Researcher: The target is a PIN domain-containing protein from Actinomycetes.

Target sequence: MTFGAVLDANVLVPVALADTLLGAAEAGLFRPLWSGRILAEVRSAVLRVRPELAPARVDARLHAMNAAFEDALVTGWEPLVDGIVLGDDPDDRHVVATALRGGAEAVVTSNLSDFPEPAMTGLGLHAVSADDFLLDLADLDSDAMLAVVRRQAAVKTRPPLTVGDVLAALARAGVPRFAAHVRAIVV

Starting minibinder: RRNLERYLFLMFIYRVKRYLKDGDDERLLRFLLRLRRRISSRELRRFFRRFNRRYGDSDIGRELSRFIRDNPPQIFDDPDDFFDDD

Backbone model:
């Protein structure tokens, strides 16, 4: 039995946030889930924000994510889309279909308004902000999350990053309360 | 090594929140009884204590307290609490 969470494309676009979430998954705190369409949306958004990046480099990162998390890629979700009602905008129904097909407990997103709570609870799902999700992981295992952030800083060499630099990037990426929580631990 | 306990506690958090938001006391009770078959009564009490540290002063924590009052918690009755077998 495992806890699975679908990572919406918008939490996978900011590199600092994606690395923290995937670092927590690598540490065994949760199982990440995504679909080919979620990764296609990440690819499109990254290339829009950073048009100087070669598409092959973005593709290599997405491939490495699938290789590192062999059970994360959910297939067979497409037939579920038409049965999902999310309110006014149907564009995120594929994320919910991925969660249903993959047996996820939660959808982690930067935009909760895309996943209205009445619709999500009616489908047996919980939409959660990245900030709240990381705080839940820190409450679960504070030492593990500190180690994730420290390792994230330690592997950067161009430019070299401190833990403080990683936390500042995380705050800018939309998880300021998690960043403040970790900063208070590091002292 | 602690991965199973970590996964069960996250599942506890998110399912307890979901079922309380739905007002689905029957599903919540059924989930807790299934969880009790996988963890000890002591571990389940530990899950509730950790949950209450984070959520006890919130609306969802008050709703959990209401649930416990309304549904006598067979899940907290440890079969081993009847030590008369000793």
């Amino acid at each position: 039995m495992t806890f699975g969470a679908v990572l919406d494309a918008n939490v996978l676009v900011p590199v600092a946030l994606a690395d923290t979430l995937l670092g927590a998954a690598e540490a065994g705190l949760f199982r990440p889930l995504w679909s080919g369409r979620i990764l296609a949306e990440v690819r499109s958004a990254v290339l829009r924000v950073r048009p100087e990046l070669a598409p092959a480099r973005v593709d290599a990162r997405l491939h490495a994510m699938n290789a590192a998390f062999e059970d994360a890629l959910v297939t067979g979700w497409e037939p579920l889309v038409d049965g999902i009602v999310l309110g006014d905008d149907p564009d995120d129904r594929h994320v919910v279909a991925t969660a249903l097909r993959g047996g996820a407990e939660a959808v982690v997103t930067s935009n909760l308004s895309d996943f209205p709570e009445p619709a999500m609870t009616g489908l047996g799902l919980h939409a959660v902000s990245a900030d709240d999700f990381l705080l839940d992981l820190a409450d679960l295992d504070s030492d593990a999350m500190l180690a994730v952030v420290r390792r994230q800083a330690a592997v950067k060499t161009r430019p070299p990053l401190t833990v403080g630099d990683v936390l500042a990037a995380l705050a800018r990426a939309g998880v300021p309360r998690f960043a403040a929580h970790v900063r208070a631990i590091v002292v | 090594r602690r991965n199973l306990e970590r996964y069960l506690f996250l599942m506890f958090i998110y399912r307890v929140k979901r079922y309380l938001k739905d007002g689905d006391d029957e599903r919540l009770l059924r989930f807790l009884l299934r969880l009790r078959r996988r963890i000890s009564s002591r571990e389940l009490r530990r899950f509730f204590r950790r949950f209450n540290r984070r959520y006890g002063d919130s609306d969802i924590g008050r709703e959990l307290s209401r649930f416990i009052r309304d549904n006598p918690p067979q899940i907290f009755d440890d079969p081993d609490d009847f030590f008369d077998d000793d």

Modeller: All structures and binding changes here are computed predictions, not experimental observations.

Researcher: What happens with L4I/Y55R, in the binder's first and third helices?

Modeller: The design is predicted to bind worse. L4I moves a branch within a hydrophobic side chain, and Y55R trades an aromatic ring for a positive charge. Neither version has a reliable placement on the target, so contacts cannot explain the decline. The start remains the running best.

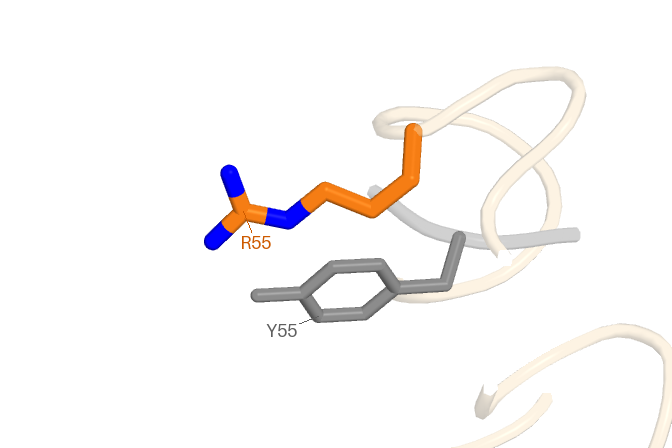
Close-up of Y55R, with the old binder laid onto the new pose and no target residue near enough to draw; close-ups show old side chains in gray, new ones in orange and target residues in blue. These views use one predicted model apiece and draw its polar contacts as dashes; a bond that most other predictions lack is treated as absent in the text.

Researcher: And L4F/R6L, both in the first helix?

Modeller: This pair is predicted to be harmful. It adds a ring at position 4 and removes a positive charge at position 6, making that end of the helix greasier. The binder's placement stays uncertain, so no particular contact can be blamed. Both changes are dropped.

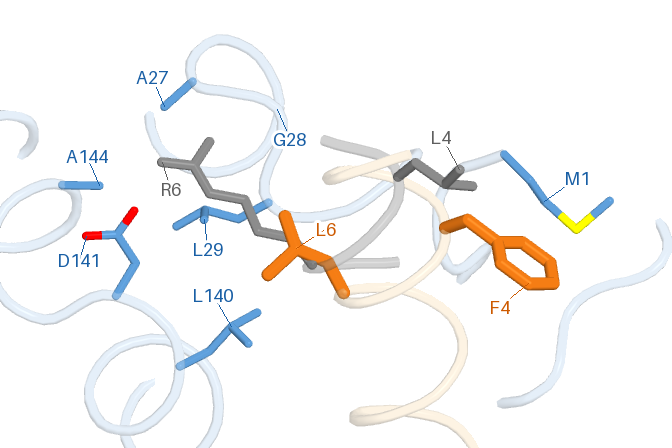
Close-up of L4F/R6L with target residues including M1, G28, L29, L140 and D141.

Researcher: What about N3D/K21R, near opposite ends of that helix?

Modeller: It is predicted to bind about as well as the start. There are now contacts to describe: binder R21 forms a salt bridge with target E117 and a hydrogen bond with target H126, while binder D3 makes no consistent contact. Arginine suits an acidic partner, but the pair brings no net gain, and the start stays.

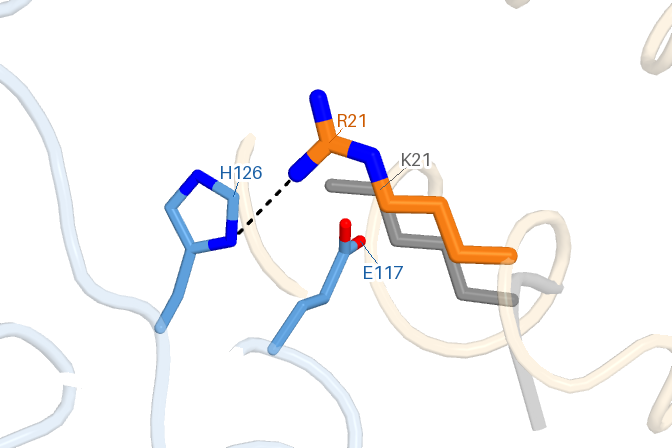
Close-up of K21R with target E117 and H126.

Researcher: How does M11Y/R50H fare, in the first and third helices?

Modeller: The changes are predicted to be harmless, without being helpful. Binder Y11 lies against the target's M1, T2, F3 and E105 and hydrogen bonds to the T2 backbone, while binder H50 rests on target D139. The start offers no dependable contacts for comparison, and it remains the running best.

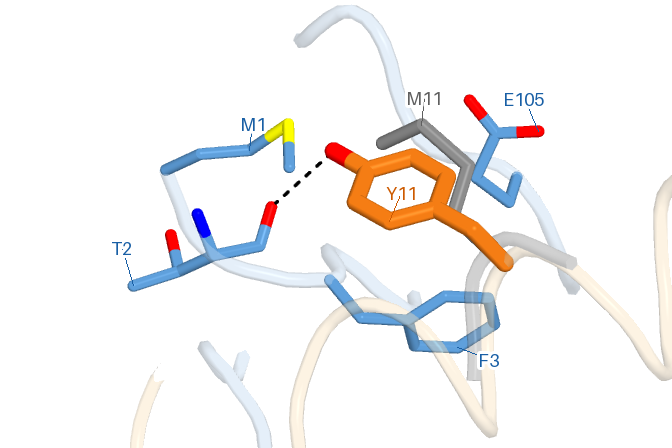
Close-up of M11Y with target M1, T2, F3 and E105.

Researcher: What does Y14L/K17R do, about a turn apart on the first helix?

Modeller: This design is predicted to bind far better, and it becomes the running best. Where the placement was uncertain, binder L14 now nestles against the target's F3 and V128. Binder R17 lies along target D132 and forms a salt bridge with target D136.

Leucine may fit that hydrophobic patch more easily than a bulky tyrosine with its hydroxyl, and arginine's broad charged head suits the acidic helix nearby. The changes come together, so neither can take the credit alone.

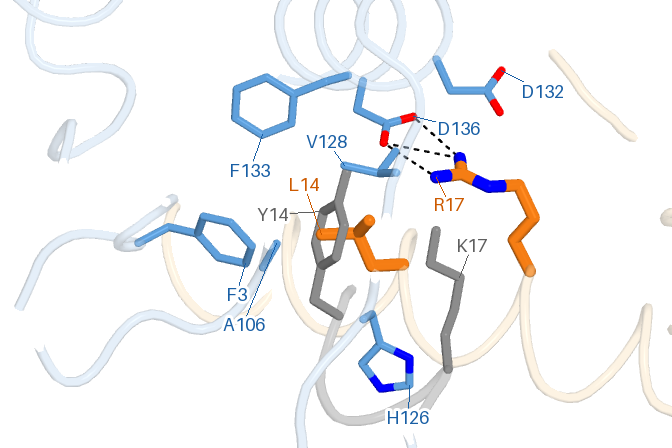
Close-up of Y14L/K17R with target residues including F3, H126, V128, D132 and D136.

Researcher: With those in place, what about R50K in the third helix?

Modeller: It is predicted to be helpful, and K50 joins the running best. Arginine and lysine both hydrogen bond to the backbone of target D139 and L140, at the end of a helix, where exposed carbonyls generally welcome a positive charge. Elsewhere, binder L14 exchanges its contact with target F3 for one with target H126. Lysine's compact tip may sit more comfortably, but the contacts do not clearly explain the gain.

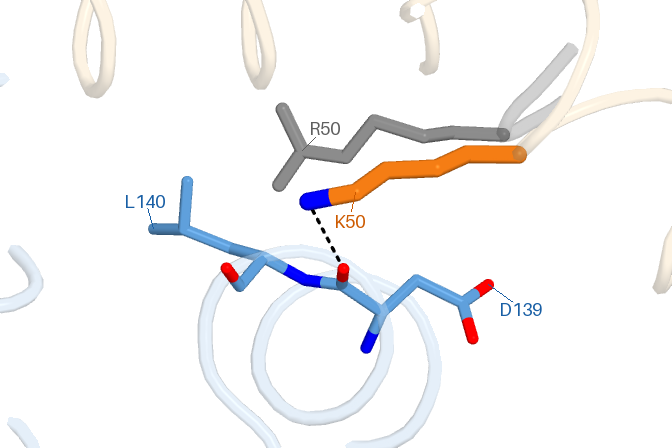
Close-up of R50K with target D139 and L140.

Researcher: And N3D/K50Y?

Modeller: The design is predicted to bind far worse and has no reliable placement. In the running best, binder N3 only grazes target M1, whereas binder K50 bonds to the backbone of target D139 and L140. Tyrosine cannot offer that helix end a positive charge, which makes it the likelier cause, though the added acid at position 3 may contribute. Neither change is kept.

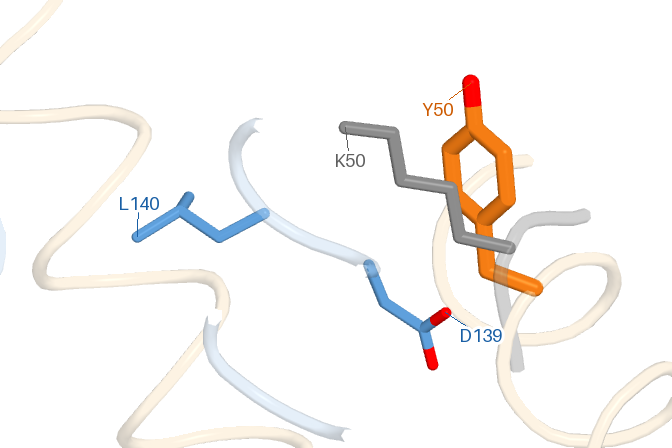
Close-up of K50Y with target D139 and L140.

Researcher: What comes of Y7S/L10I, on the same face of the first helix?

Modeller: These changes are predicted to be very harmful. Binder Y7 covers the target's M1, F3 and E105, hydrogen bonding to E105, and binder L10 sits among the target's F3, D136, L137 and L140. The variant has no settled position. Serine gives up most of tyrosine's surface, and isoleucine branches closer to the backbone than leucine, so either could spoil the packing. The running best stands.

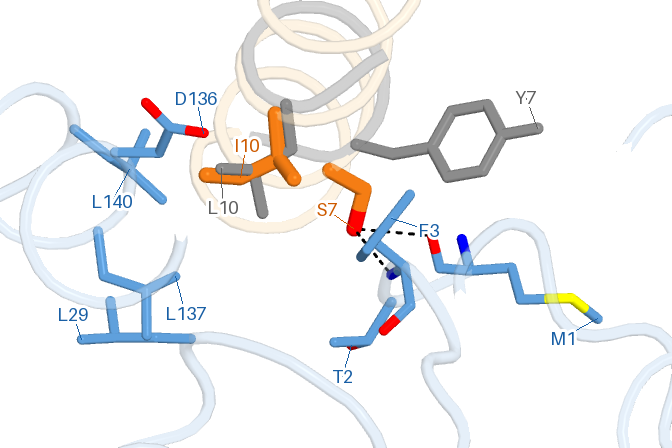
Close-up of Y7S/L10I with target residues including M1, F3, D136, L137 and L140.

Researcher: How about L10W/R54S, in the first and third helices?

Modeller: It is predicted to bind far worse, again without a trustworthy pose, and is set aside. Tryptophan brings a large double ring to the spot that binder L10 fills between target F3, L137 and L140. Serine removes binder R54's salt bridge with target D139 and its packing against target L135. This design cannot distinguish crowding from lost charge.

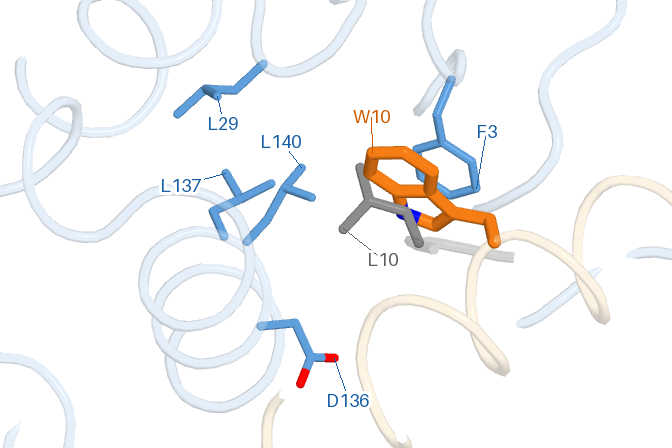
Close-up of L10W with target F3, L29, D136, L137 and L140.

Researcher: What does I13V do by itself in the first helix?

Modeller: That one change is predicted to be very harmful. Binder I13 rests against target D136, the salt-bridge partner of binder R17, and with valine the placement becomes uncertain. Valine is only one carbon smaller. Perhaps isoleucine's extra reach shields the salt bridge or steadies the helix, but its modest contact hardly explains so large an effect. I13 stays.

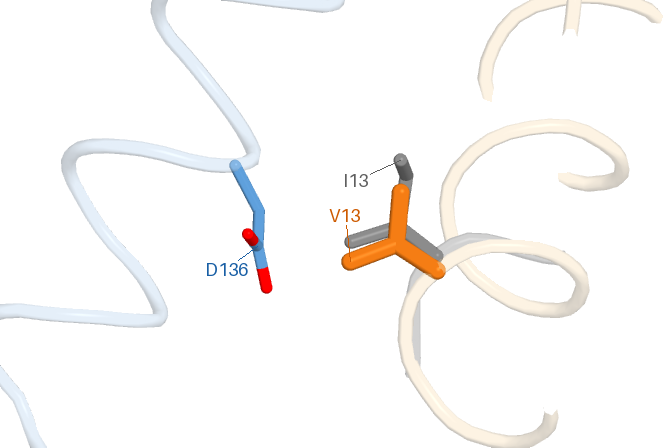
Close-up of I13V with target D136, the variant laid onto the earlier design's pose.

Researcher: And F9V/R54H, again in the first and third helices?

Modeller: This design is predicted to bind far worse. Binder F9 lies over target D139 and L140, and binder R54 pairs with the same D139. The variant has no dependable pose. Valine covers much less surface than phenylalanine, and histidine is shorter than arginine and mostly uncharged, so both may loosen the hold on this target helix. The running best keeps F9 and R54.

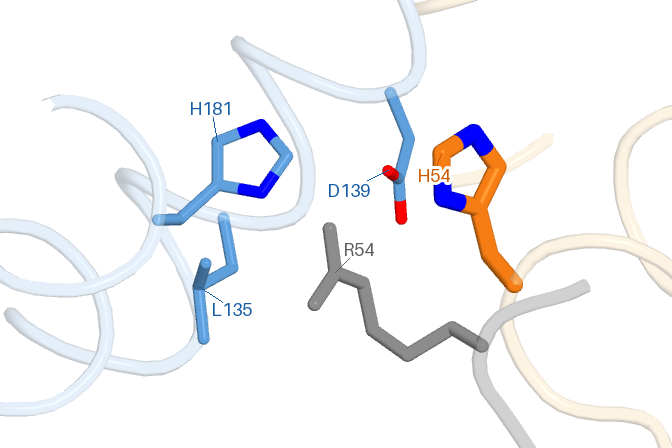
Close-up of R54H with target L135, D139 and H181, the variant laid onto the earlier design's pose.

Researcher: What about R17K/R27G, which restores lysine at 17 and alters the second helix?

Modeller: The pair is predicted to be very harmful, and it is not carried forward. Binder R17's contacts with target D132 and D136, and binder R27's with target T121, give way to an uncertain placement. Lysine keeps the charge but has fewer ways to hydrogen bond, which would fit a preference for arginine at 17. However, glycine removes a side chain and tends to destabilize helices, so the cause is unresolved.

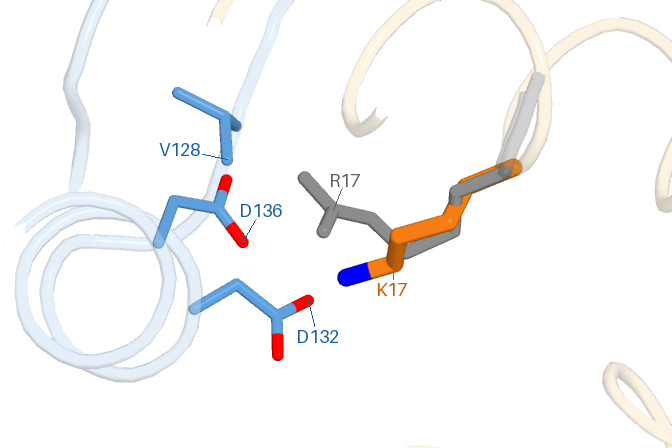
Close-up of R17K with target V128, D132 and D136, the variant laid onto the earlier design's pose.

Researcher: How does R18K/R54E turn out?

Modeller: It is predicted to bind far worse, with no settled pose. In the running best, which stays, binder R18 on the first helix forms a salt bridge with target E117, as binder R54 does with target D139. Lysine preserves the first charge, whereas glutamate reverses the second and would face an acid. Repulsion there is the more plausible explanation, though neither change is isolated.

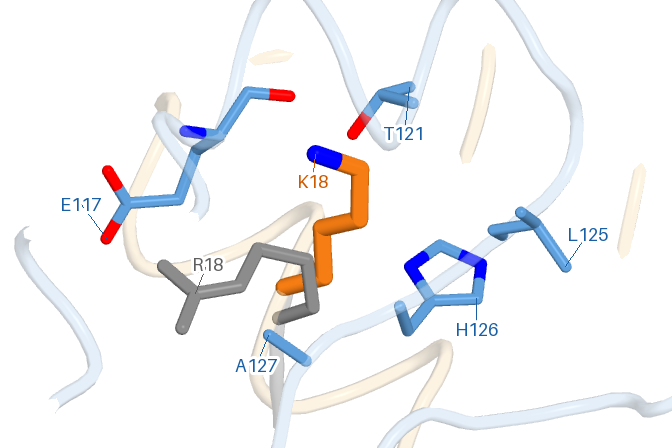
Close-up of R18K with target residues including E117, T121, L125 and H126, the variant laid onto the earlier design's pose.

Researcher: And L10W alone?

Modeller: By itself it is predicted to be very harmful, so L10 stays. Leucine's packing against target F3, D136, L137 and L140 is replaced by an uncertain placement, suggesting a space too snug for tryptophan. This change is enough to account for the L10W/R54S result, which therefore says little about serine at 54.

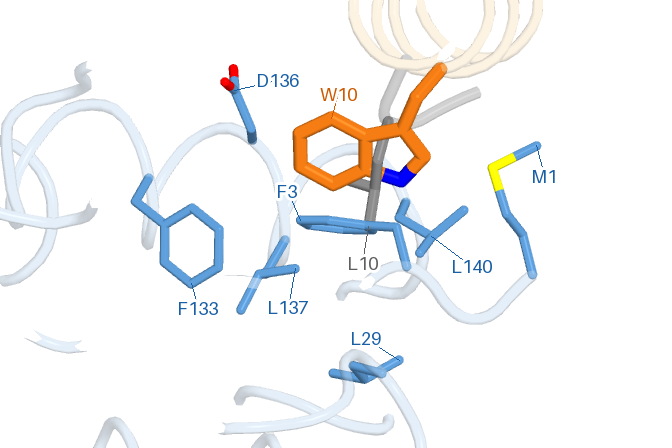
Close-up of L10W with target residues including F3, L29, D136, L137 and L140.

Researcher: What happens with R15N/K21R, both in the first helix?

Modeller: The design is predicted to bind better and becomes the running best. Binder R15 leans on target H126, whereas N15 hydrogen bonds to it, a job suited to a short amide. Position 21 only brushes target D132 with either side chain, so the E117 salt bridge of the N3D/K21R design does not recur.

Other contacts shift too. Binder R6 gains packing with target L29, binder L14 regains target F3, and binder R18 adds a hydrogen bond to target T121. Binder R17, R18 and R27 lose packing against target D132, E117 and T121, respectively. N15 is the more obvious contributor, but the gain belongs to the pair.

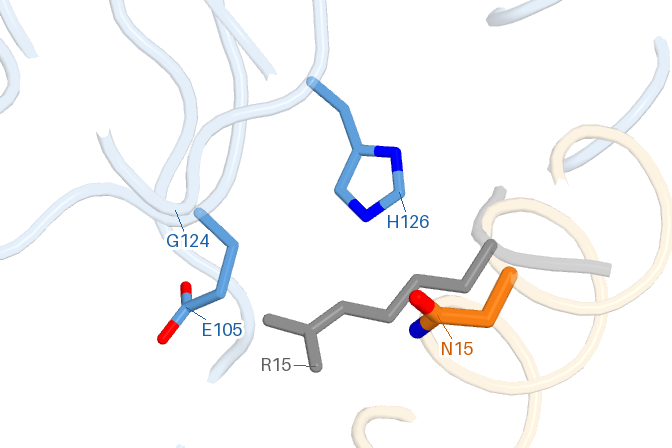
Close-up of R15N with target E105, G124 and H126.

Researcher: What about V16S/R18M, in the same helix?

Modeller: Together they are predicted to be harmless, with no gain, so the running best stands. Binder position 16 makes no lasting target contact either way. Binder R18 has a salt bridge to target E117 and hydrogen bonds to target T121 and the L125 backbone. Methionine loses these but packs against target E117 and H126, while binder D22 comes close to the like-charged E117. Packing may compensate, and the charge at 18 appears dispensable here.

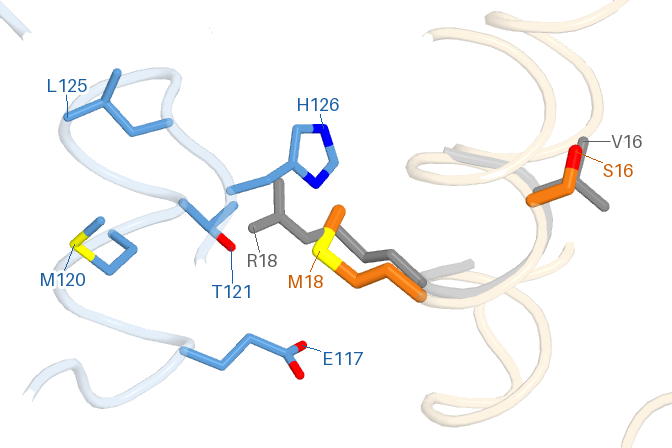
Close-up of V16S/R18M with target E117, M120, T121, L125 and H126.

Researcher: And F48Y/S65R, in the third and fourth helices?

Modeller: It is predicted to bind about the same. Neither binder position consistently touches the target before or after, so the added hydroxyl and charge probably have no partner there. The changes are not kept.

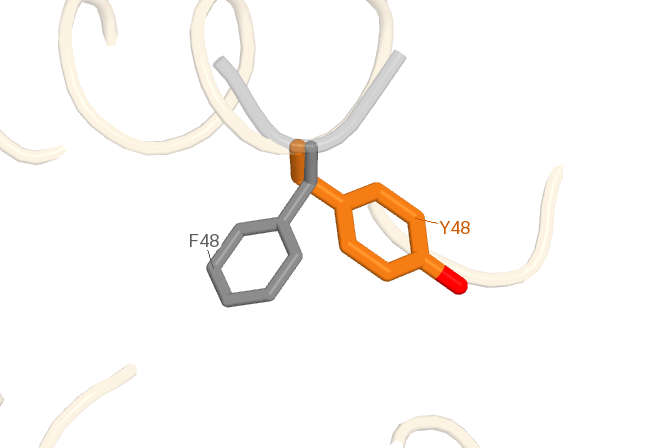
Close-up of F48Y, with no target residue near enough to draw.

Researcher: Which design is best overall?

Modeller: The one carrying Y14L/R15N/K17R/K21R/R50K. It is predicted to bind far better than the start, and its modelled interface is confident.

Its sequence: RRNLERYLFLMFILNVRRYLRDGDDERLLRFLLRLRRRISSRELRRFFRKFNRRYGDSDIGRELSRFIRDNPPQIFDDPDDFFDDD

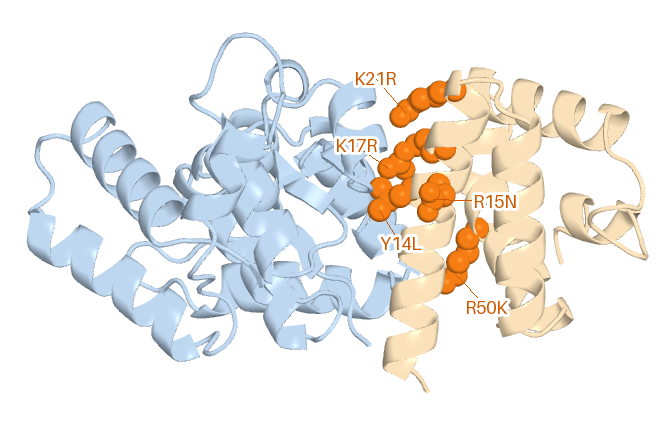
The whole final complex, with the target in pale blue, the binder in pale orange and side chains that differ from the start as orange spheres.

Researcher: What does this target want from a binder?

Modeller: The predictions favor a helix with a closely fitted hydrophobic face. Binder Y7, L10, M11 and L14 gather around target F3, with L10 also reaching target L137 and L140, and L14 reaching target H126 and V128. Binder F9 and I13 cover the adjoining target helix.

Around that face, they favor positive side chains: binder R6 for target D141, R17 for target D136, R54 for target D139, and K50 for the backbone of target D139 and L140. Binder N15 supplies a small polar partner for target H126. Position 18 seems more tolerant, with arginine's polar contacts and methionine's packing both serving near target E117.

The clearest changes to avoid are enlarging L10 to tryptophan and trimming I13 to valine. On the weaker evidence of paired changes, the predictions also favor keeping rings at 7 and 9, arginine at 17, and positive charges at 50 and 54.